# Interface edits in a minibinder against a DUF3015 family protein

The target was a DUF3015 family protein from a Gammaproteobacteria bacterium. Its site was largely helical, with hydrophobic side chains set among charged and polar ones.

Target sequence: MQTVIFAVFWLTSCAVIHPVSDSSEEVKQAQEVQVQDFITNNFSEMRSDMAVGNGKKLTGLAELLALKEEDKQRFYALTEADFNRLFVSPETTGEQLLINLRREMLMGNFSN

Starting 75-residue minibinder: SKEEFKEMEEPMRQTLKEIKNQNPELGEKFEKEFDEFLKEKGDDLTKEDFDKFFDKMMKEYLKELRKKKKKKKKK

The two are predicted to dock like this:
Amino acid sequence: MQTVIFAVFWLTSCAVIHPVSDSSEEVKQAQEVQVQDFITNNFSEMRSDMAVGNGKKLTGLAELLALKEEDKQRFYALTEADFNRLFVSPETTGEQLLINLRREMLMGNFSN
Amino acid sequence: SKEEFKEMEEPMRQTLKEIKNQNPELGEKFEKEFDEFLKEKGDDLTKEDFDKFFDKMMKEYLKELRKKKKKKKKK
Repeated sequence: MQTVIFAVFWLTSCAVIHPVSDSSEEVKQAQEVQVQDFITNNFSEMRSDMAVGNGKKLTGLAELLALKEEDKQRFYALTEADFNRLFVSPETTGEQLLINLRREMLMGNFSN
Repeated sequence: SKEEFKEMEEPMRQTLKEIKNQNPELGEKFEKEFDEFLKEKGDDLTKEDFDKFFDKMMKEYLKELRKKKKKKKKK
């Protein structure tokens, strides 16, 4: 019983140690890679969510982007209004979707 | 129009600053390229011109993030 608890504790302790020592720049780099992976791994549902400006994958994406609560509804509306600028062709990849999204967010003055 | 993209320049400069903080060589390269892009286009700057520049920059940036992550995973 005690051994299982200690194993869980050690995994948690390792995670805490590393984030503090590596600076905010590494956290931002990891965030962007995580966002790209999330989009790619959930591409079909993300496309459906973005088309209507609503859904679990879209709200999850807003959290990964660290959007302020006051910006979230505007973000959802952007994905719906600019859907054809995000999904330019049937060949749009997760990487290209992230690039398109960052471009449209820049144009819409999202300062995250 | 140049007035519309003038309002976008500050957000773009902030993005470049963040990239320079992460990777000074890459960020300085992108900033130089952006300065040259603005000088070349001047008053003729279009949304399509900016979109092409931004897309090219971001593809290279994401490629470098993956390359850097692979080096850390190896070690």

All structures and outcomes were computed by modelling, not measured. Binder helix 3 lay across target segments Glu25–Asp37 and Gln96–Met107, with further contacts from helix 1. Each mutant was compared with the parent, meaning the best design up to that point.

## Helix 3 and its helix 1 flank

D51F/L65I/K68R ranked far worse than the starting design. In the parent's helix 3, Asp51 formed a salt bridge with target Arg103, Leu65 rested against target Gln29 and Glu32, and Lys68 hydrogen-bonded to that glutamine. The mutant could not be placed reliably on the target, and no single edit could be blamed.

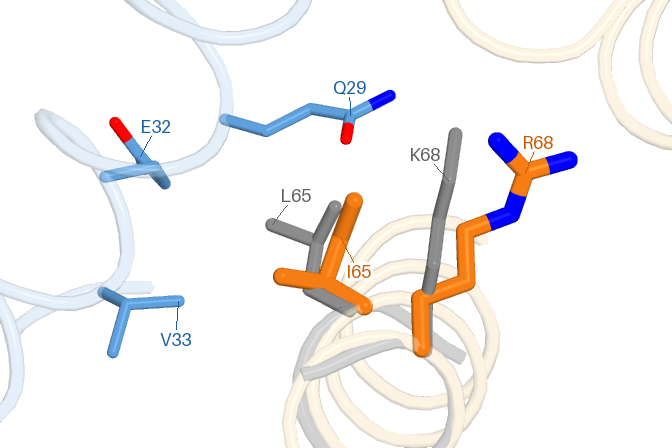
L65I/K68R is overlaid on the parent's pose near target Gln29, Glu32 and Val33, with old side chains gray, new ones orange and target residues blue. Dashes in these pictures mark polar contacts in a single prediction; only those that persist from model to model count as bonds in the text.

P11K/N21S/L45I came out about level and was not kept. In binder helix 1, Lys11 retained the proline's contact with target Leu106, reached Met107, and hydrogen-bonded to the target's Leu106 backbone and Asn109. Binder residue 21 still only grazed target Glu25, and loop residue 45 made no lasting contact. Some helix 3 packing was lost, possibly offsetting the gains.

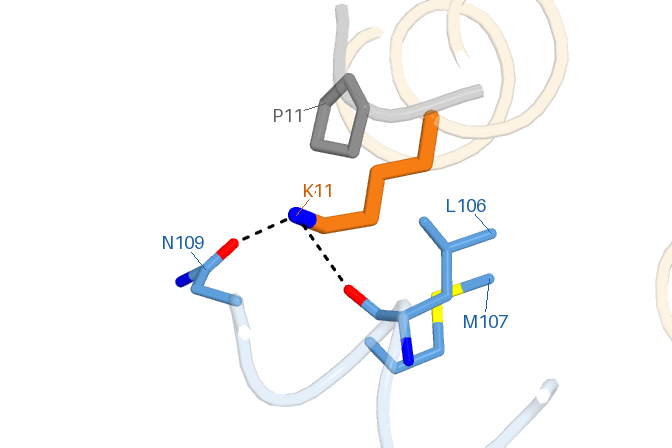
P11K is shown beside target Leu106, Met107 and Asn109.

K47R came out ahead in the prediction and became the parent. Both side chains at this helix 3 position formed a salt bridge with target Glu104 and touched Met107, close to the target's positively charged Arg85 and Arg103. Arginine's broad guanidinium group may suit this setting better, but the unchanged contacts did not explain the gain.

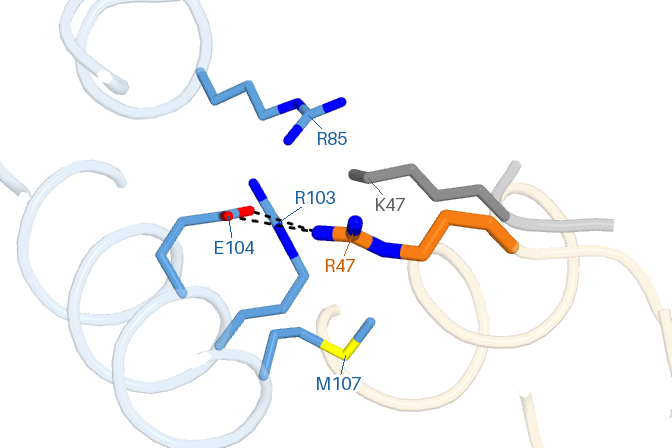
K47R is shown among target Arg85, Arg103, Glu104 and Met107.

With P11K/N21S/L62Y, the modelled interface improved, and all three edits were carried forward alongside K47R. In binder helix 3, Tyr62 preserved the leucine's packing against target Leu98 and Ile99, extended to Glu32 and Gln36, and hydrogen-bonded to Glu32. Binder Lys11 and Ser21 behaved as before. Because those two had appeared in a neutral mutant, tyrosine was the likeliest source of the gain, although it was not added alone.

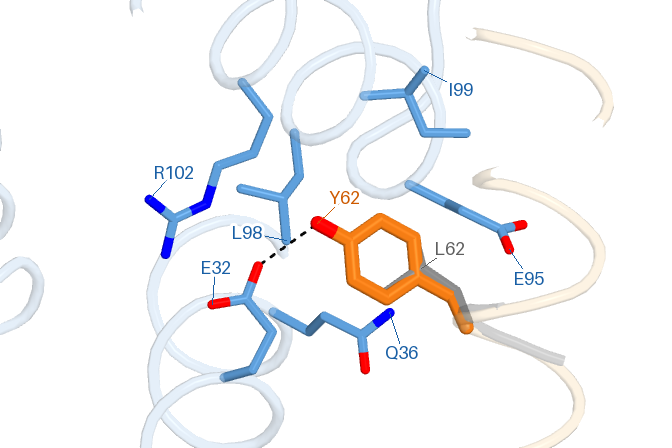
L62Y is shown with target Glu32, Gln36, Leu98 and Ile99.

## The patch around target Arg103 and Leu106

D51E/F54N/K68R fell far behind the new parent and yielded no dependable binding geometry. Binder Phe54 had lain against target Ile99, Arg102, Arg103 and Leu106, a surface that a small polar asparagine would probably cover poorly. The mutant also lengthened binder Asp51, a salt-bridge partner of target Arg103, and replaced binder Lys68, by now only marginally in contact with target Gln29.

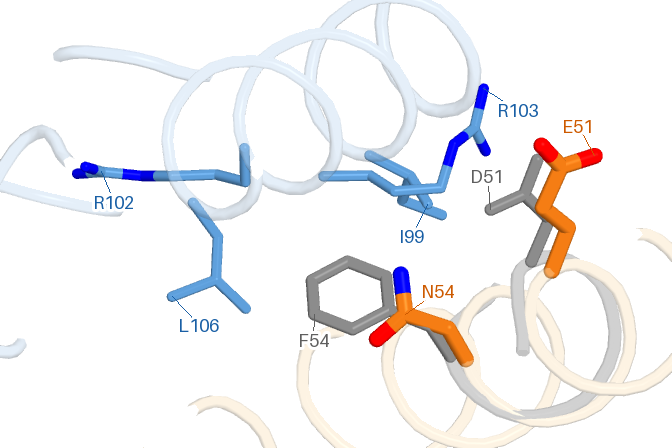
D51E/F54N is overlaid on the parent's pose beside target Ile99, Arg102, Arg103 and Leu106.

F50W alone made the modelled interface deteriorate sharply. Phe50 in binder helix 3 had packed against target Met107, whereas tryptophan merely brushed Leu106. Binder Lys11 lost its hydrogen bonds and its contact with target Met107, and a new salt bridge from binder Arg66 to target Glu95 did not compensate. The larger ring probably fitted poorly and disturbed the neighbouring helix.

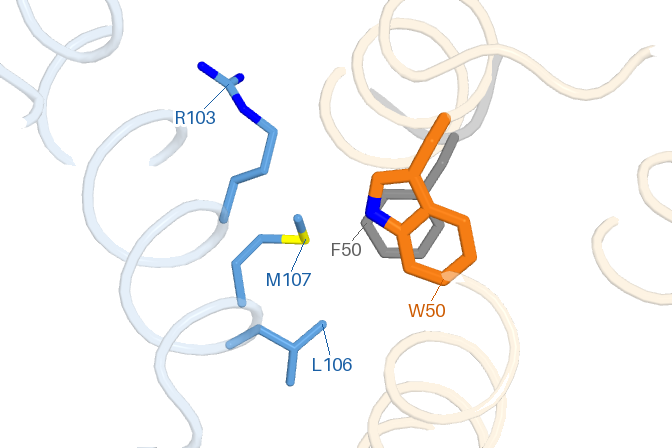
F50W is shown near target Arg103, Leu106 and Met107.

K11Y/Q22H/F54V ranked far worse, and its position on the target was uncertain. It replaced the binder's hydrogen-bonding Lys11, altered binder Gln22 where helix 1 met target Glu25, and shrank binder Phe54 to valine. Loss of the ring's broad packing was a plausible cause, but the edits were not separated.

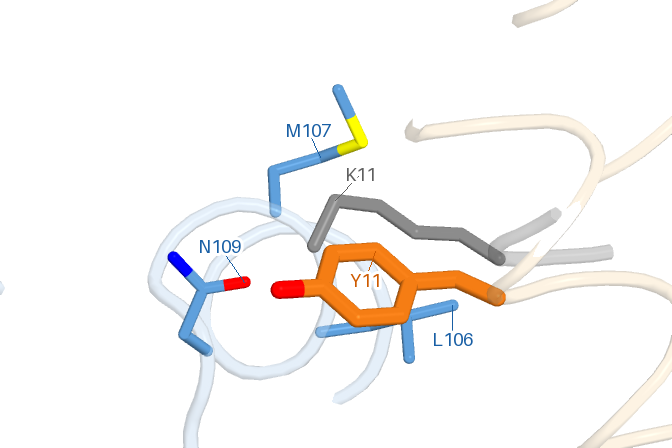
K11Y is overlaid on the parent's pose beside target Leu106, Met107 and Asn109.

K11F/F54D/R66F also came out far behind, without a reliable placement. Phenylalanine could reproduce neither the side-chain hydrogen bonds of binder Lys11 nor the links from binder Arg66 in helix 3, a hydrogen bond to target Gln36 and a salt bridge to Asp37. Binder Asp54 meanwhile put a charge where a hydrophobic ring had sat. Any of these could have contributed.

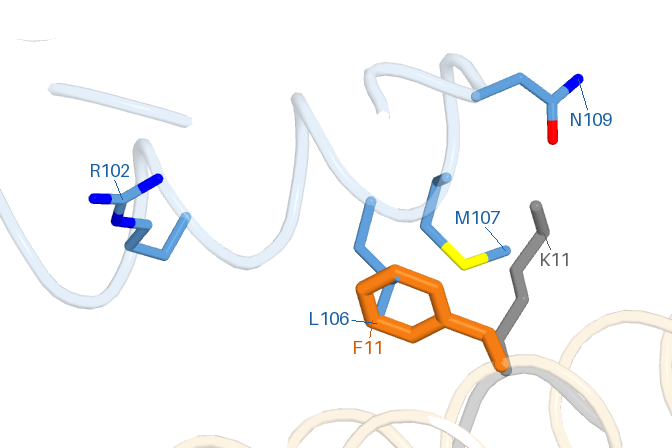
K11F is overlaid on the parent's pose near target Arg102, Leu106, Met107 and Asn109.

## The surface from target Gln29 to Val33

K69L left the ranking essentially unchanged, and the parent was retained. Leucine touched target Val33 just as lysine had, and binder Lys68 regained its hydrogen bond to target Gln29. This outer part of helix 3 appeared to use the side chain's hydrocarbon portion, with little need for its charge.

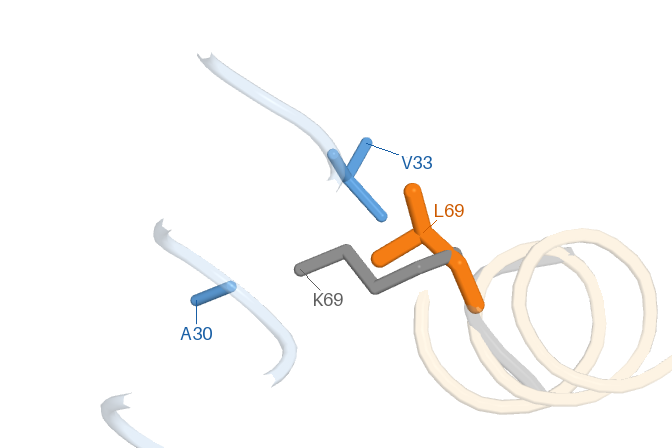
K69L is shown beside target Ala30 and Val33.

L65R ranked worse. Arginine formed a salt bridge with target Glu32 but gave up the leucine's contact with target Gln29, and the binder shifted. Binder Tyr62 lost its packing against target Gln36 and Leu98, and binder Arg66 lost its hydrogen bond to that glutamine. The new charge pair apparently came at the expense of the surrounding fit.

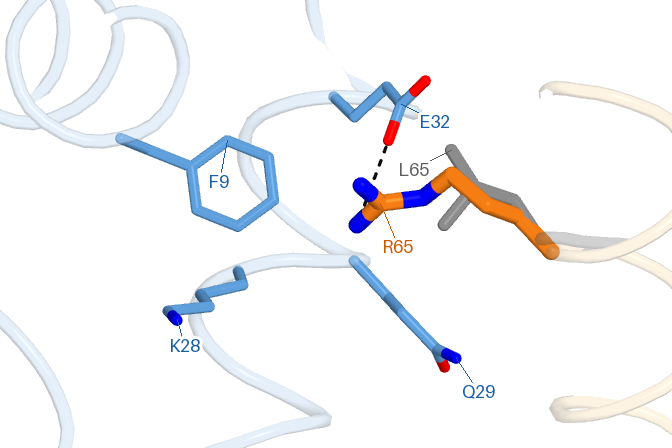
L65R is shown near target Lys28, Gln29 and Glu32, with the parent overlaid on the mutant's pose.

## Helix 3 opposite target Arg85, Arg103 and Glu104

R47M/M58F/K69R caused a large deterioration of the modelled interface. Binder Met47 still touched target Met107 but could not form the salt bridge to Glu104. Binder Phe58 and Arg69 kept their predecessors' contacts with target Ile99 and Val33, respectively, while binder Tyr62 and Arg66 lost theirs with target Gln36. The missing salt bridge may have mattered, though its share was not isolated.

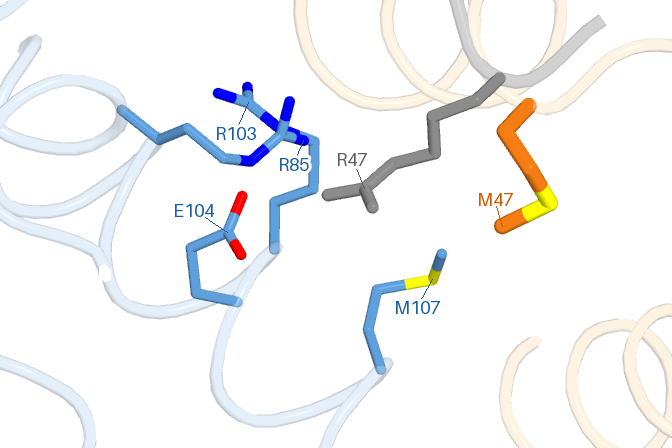
R47M is shown among target Arg85, Arg103, Glu104 and Met107.

D51G came out behind in the prediction. Lacking a side chain, binder Gly51 lost the salt bridge and packing with target Arg103, and binder Lys11 no longer bonded to the backbone of target Leu106. This suggested that the charge pair was useful, although glycine's tendency to loosen helices could also have played a part.

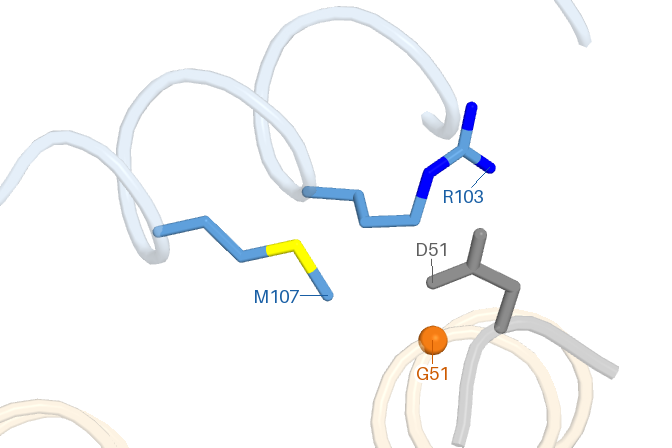
D51G is shown beside target Arg103 and Met107.

R47E ranked worse than the parent. The reversal replaced like-charge proximity to target Arg85 and Arg103 with a salt bridge to Arg85, but abandoned target Glu104 and Met107. Binder Phe54 also lost contact with target Leu106. Reaching the glutamate and methionine seemed to be worth more than relieving the nearby repulsion.

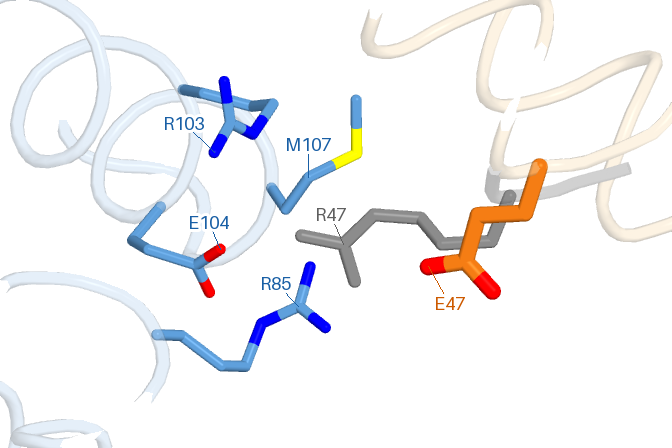
R47E is shown with target Arg85, Arg103, Glu104 and Met107.

Q22H/R47Y/D55F fell far behind. Binder Tyr47 hydrogen-bonded to target Arg85 instead of engaging Glu104 and Met107. Binder Phe55 lay against target Gln96 and Ile99, but lacked the aspartate's hydrogen bond to Gln96 and salt bridge to Arg103. Binder His22 added contact with target Gln29. The lost salt bridges offered a likely explanation for the combined effect.

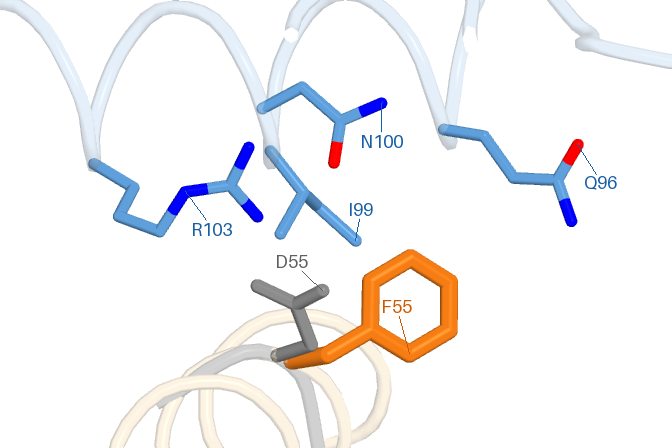
D55F is shown near target Gln96, Ile99, Asn100 and Arg103.

## Polar contacts with target Glu32 and Glu104

With Y62F, the modelled interface deteriorated. The ring still packed against target Glu32, Leu98 and Ile99 and now touched Glu95, but the hydrogen bond to target Glu32 and the contact with Gln36 disappeared. Since only a hydroxyl group had been removed, the result suggested that tyrosine's polar tip contributed beyond its aromatic bulk.

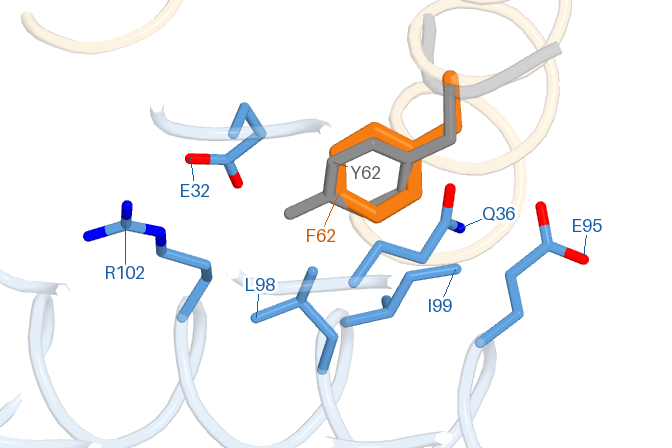
Y62F is shown with target Glu32, Gln36, Glu95, Leu98 and Ile99.

R47K, which restored the starting residue, came out behind. In this background, lysine remained near target Arg85 but engaged neither Glu104 nor Met107, and binder Phe54 lost contact with target Leu106. As with the earlier comparison, positive charge alone appeared insufficient, and arginine's reach or shape probably mattered.

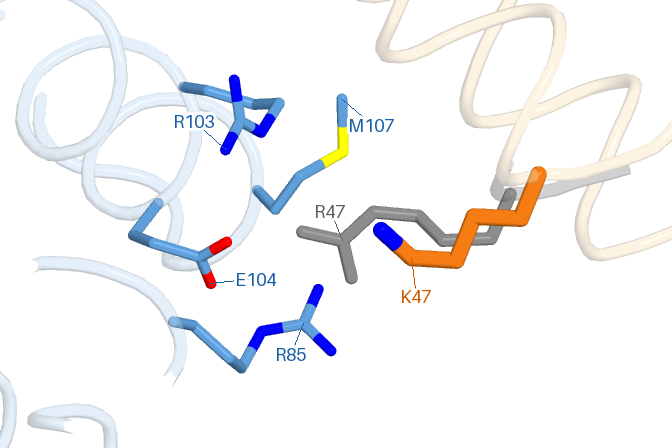
R47K is shown beside target Arg85, Arg103, Glu104 and Met107.

## The interface as a whole

The best design carried P11K/N21S/K47R/L62Y. It ranked far better than the starting design, and its interface was predicted with confidence.

Final sequence: SKEEFKEMEEKMRQTLKEIKSQNPELGEKFEKEFDEFLKEKGDDLTREDFDKFFDKMMKEYYKELRKKKKKKKKK

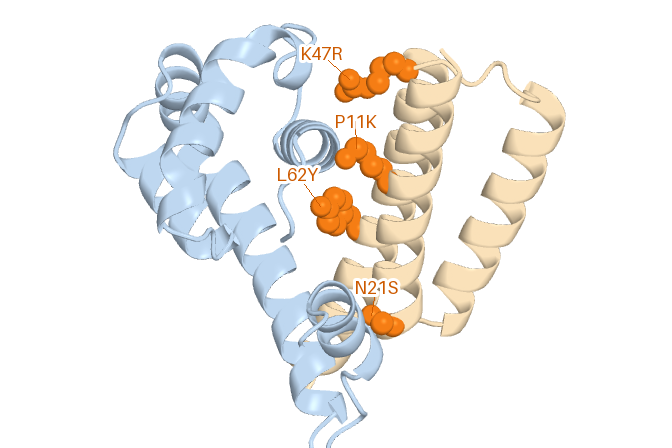
The final complex is shown with the target pale blue, the binder pale orange and the side chains of P11K/N21S/K47R/L62Y as orange spheres.

The predictions favored an interface carried by binder helix 3, with hydrophobic packing bordered by specific polar contacts. Single edits supported arginine at binder position 47 for target Glu104 and Met107, phenylalanine at 50 for target Met107, aspartate at 51 for target Arg103, and tyrosine at 62 to span target Leu98, Ile99 and Glu32. Leucine was preferred to arginine at binder position 65, while 69 accepted lysine or leucine.

The case for the binder's aromatic Phe54, acidic Asp55 and basic Arg66 rested on their contacts and on mutants with several edits. Binder Lys11 added hydrogen bonds, but neither it nor Ser21 showed an independent benefit. The predictions argued against tryptophan at binder position 50, glycine at 51, removal of the hydroxyl at 62 and, less certainly, small side chains at 54. They also disfavored new salt bridges gained at the cost of existing packing and polar contacts.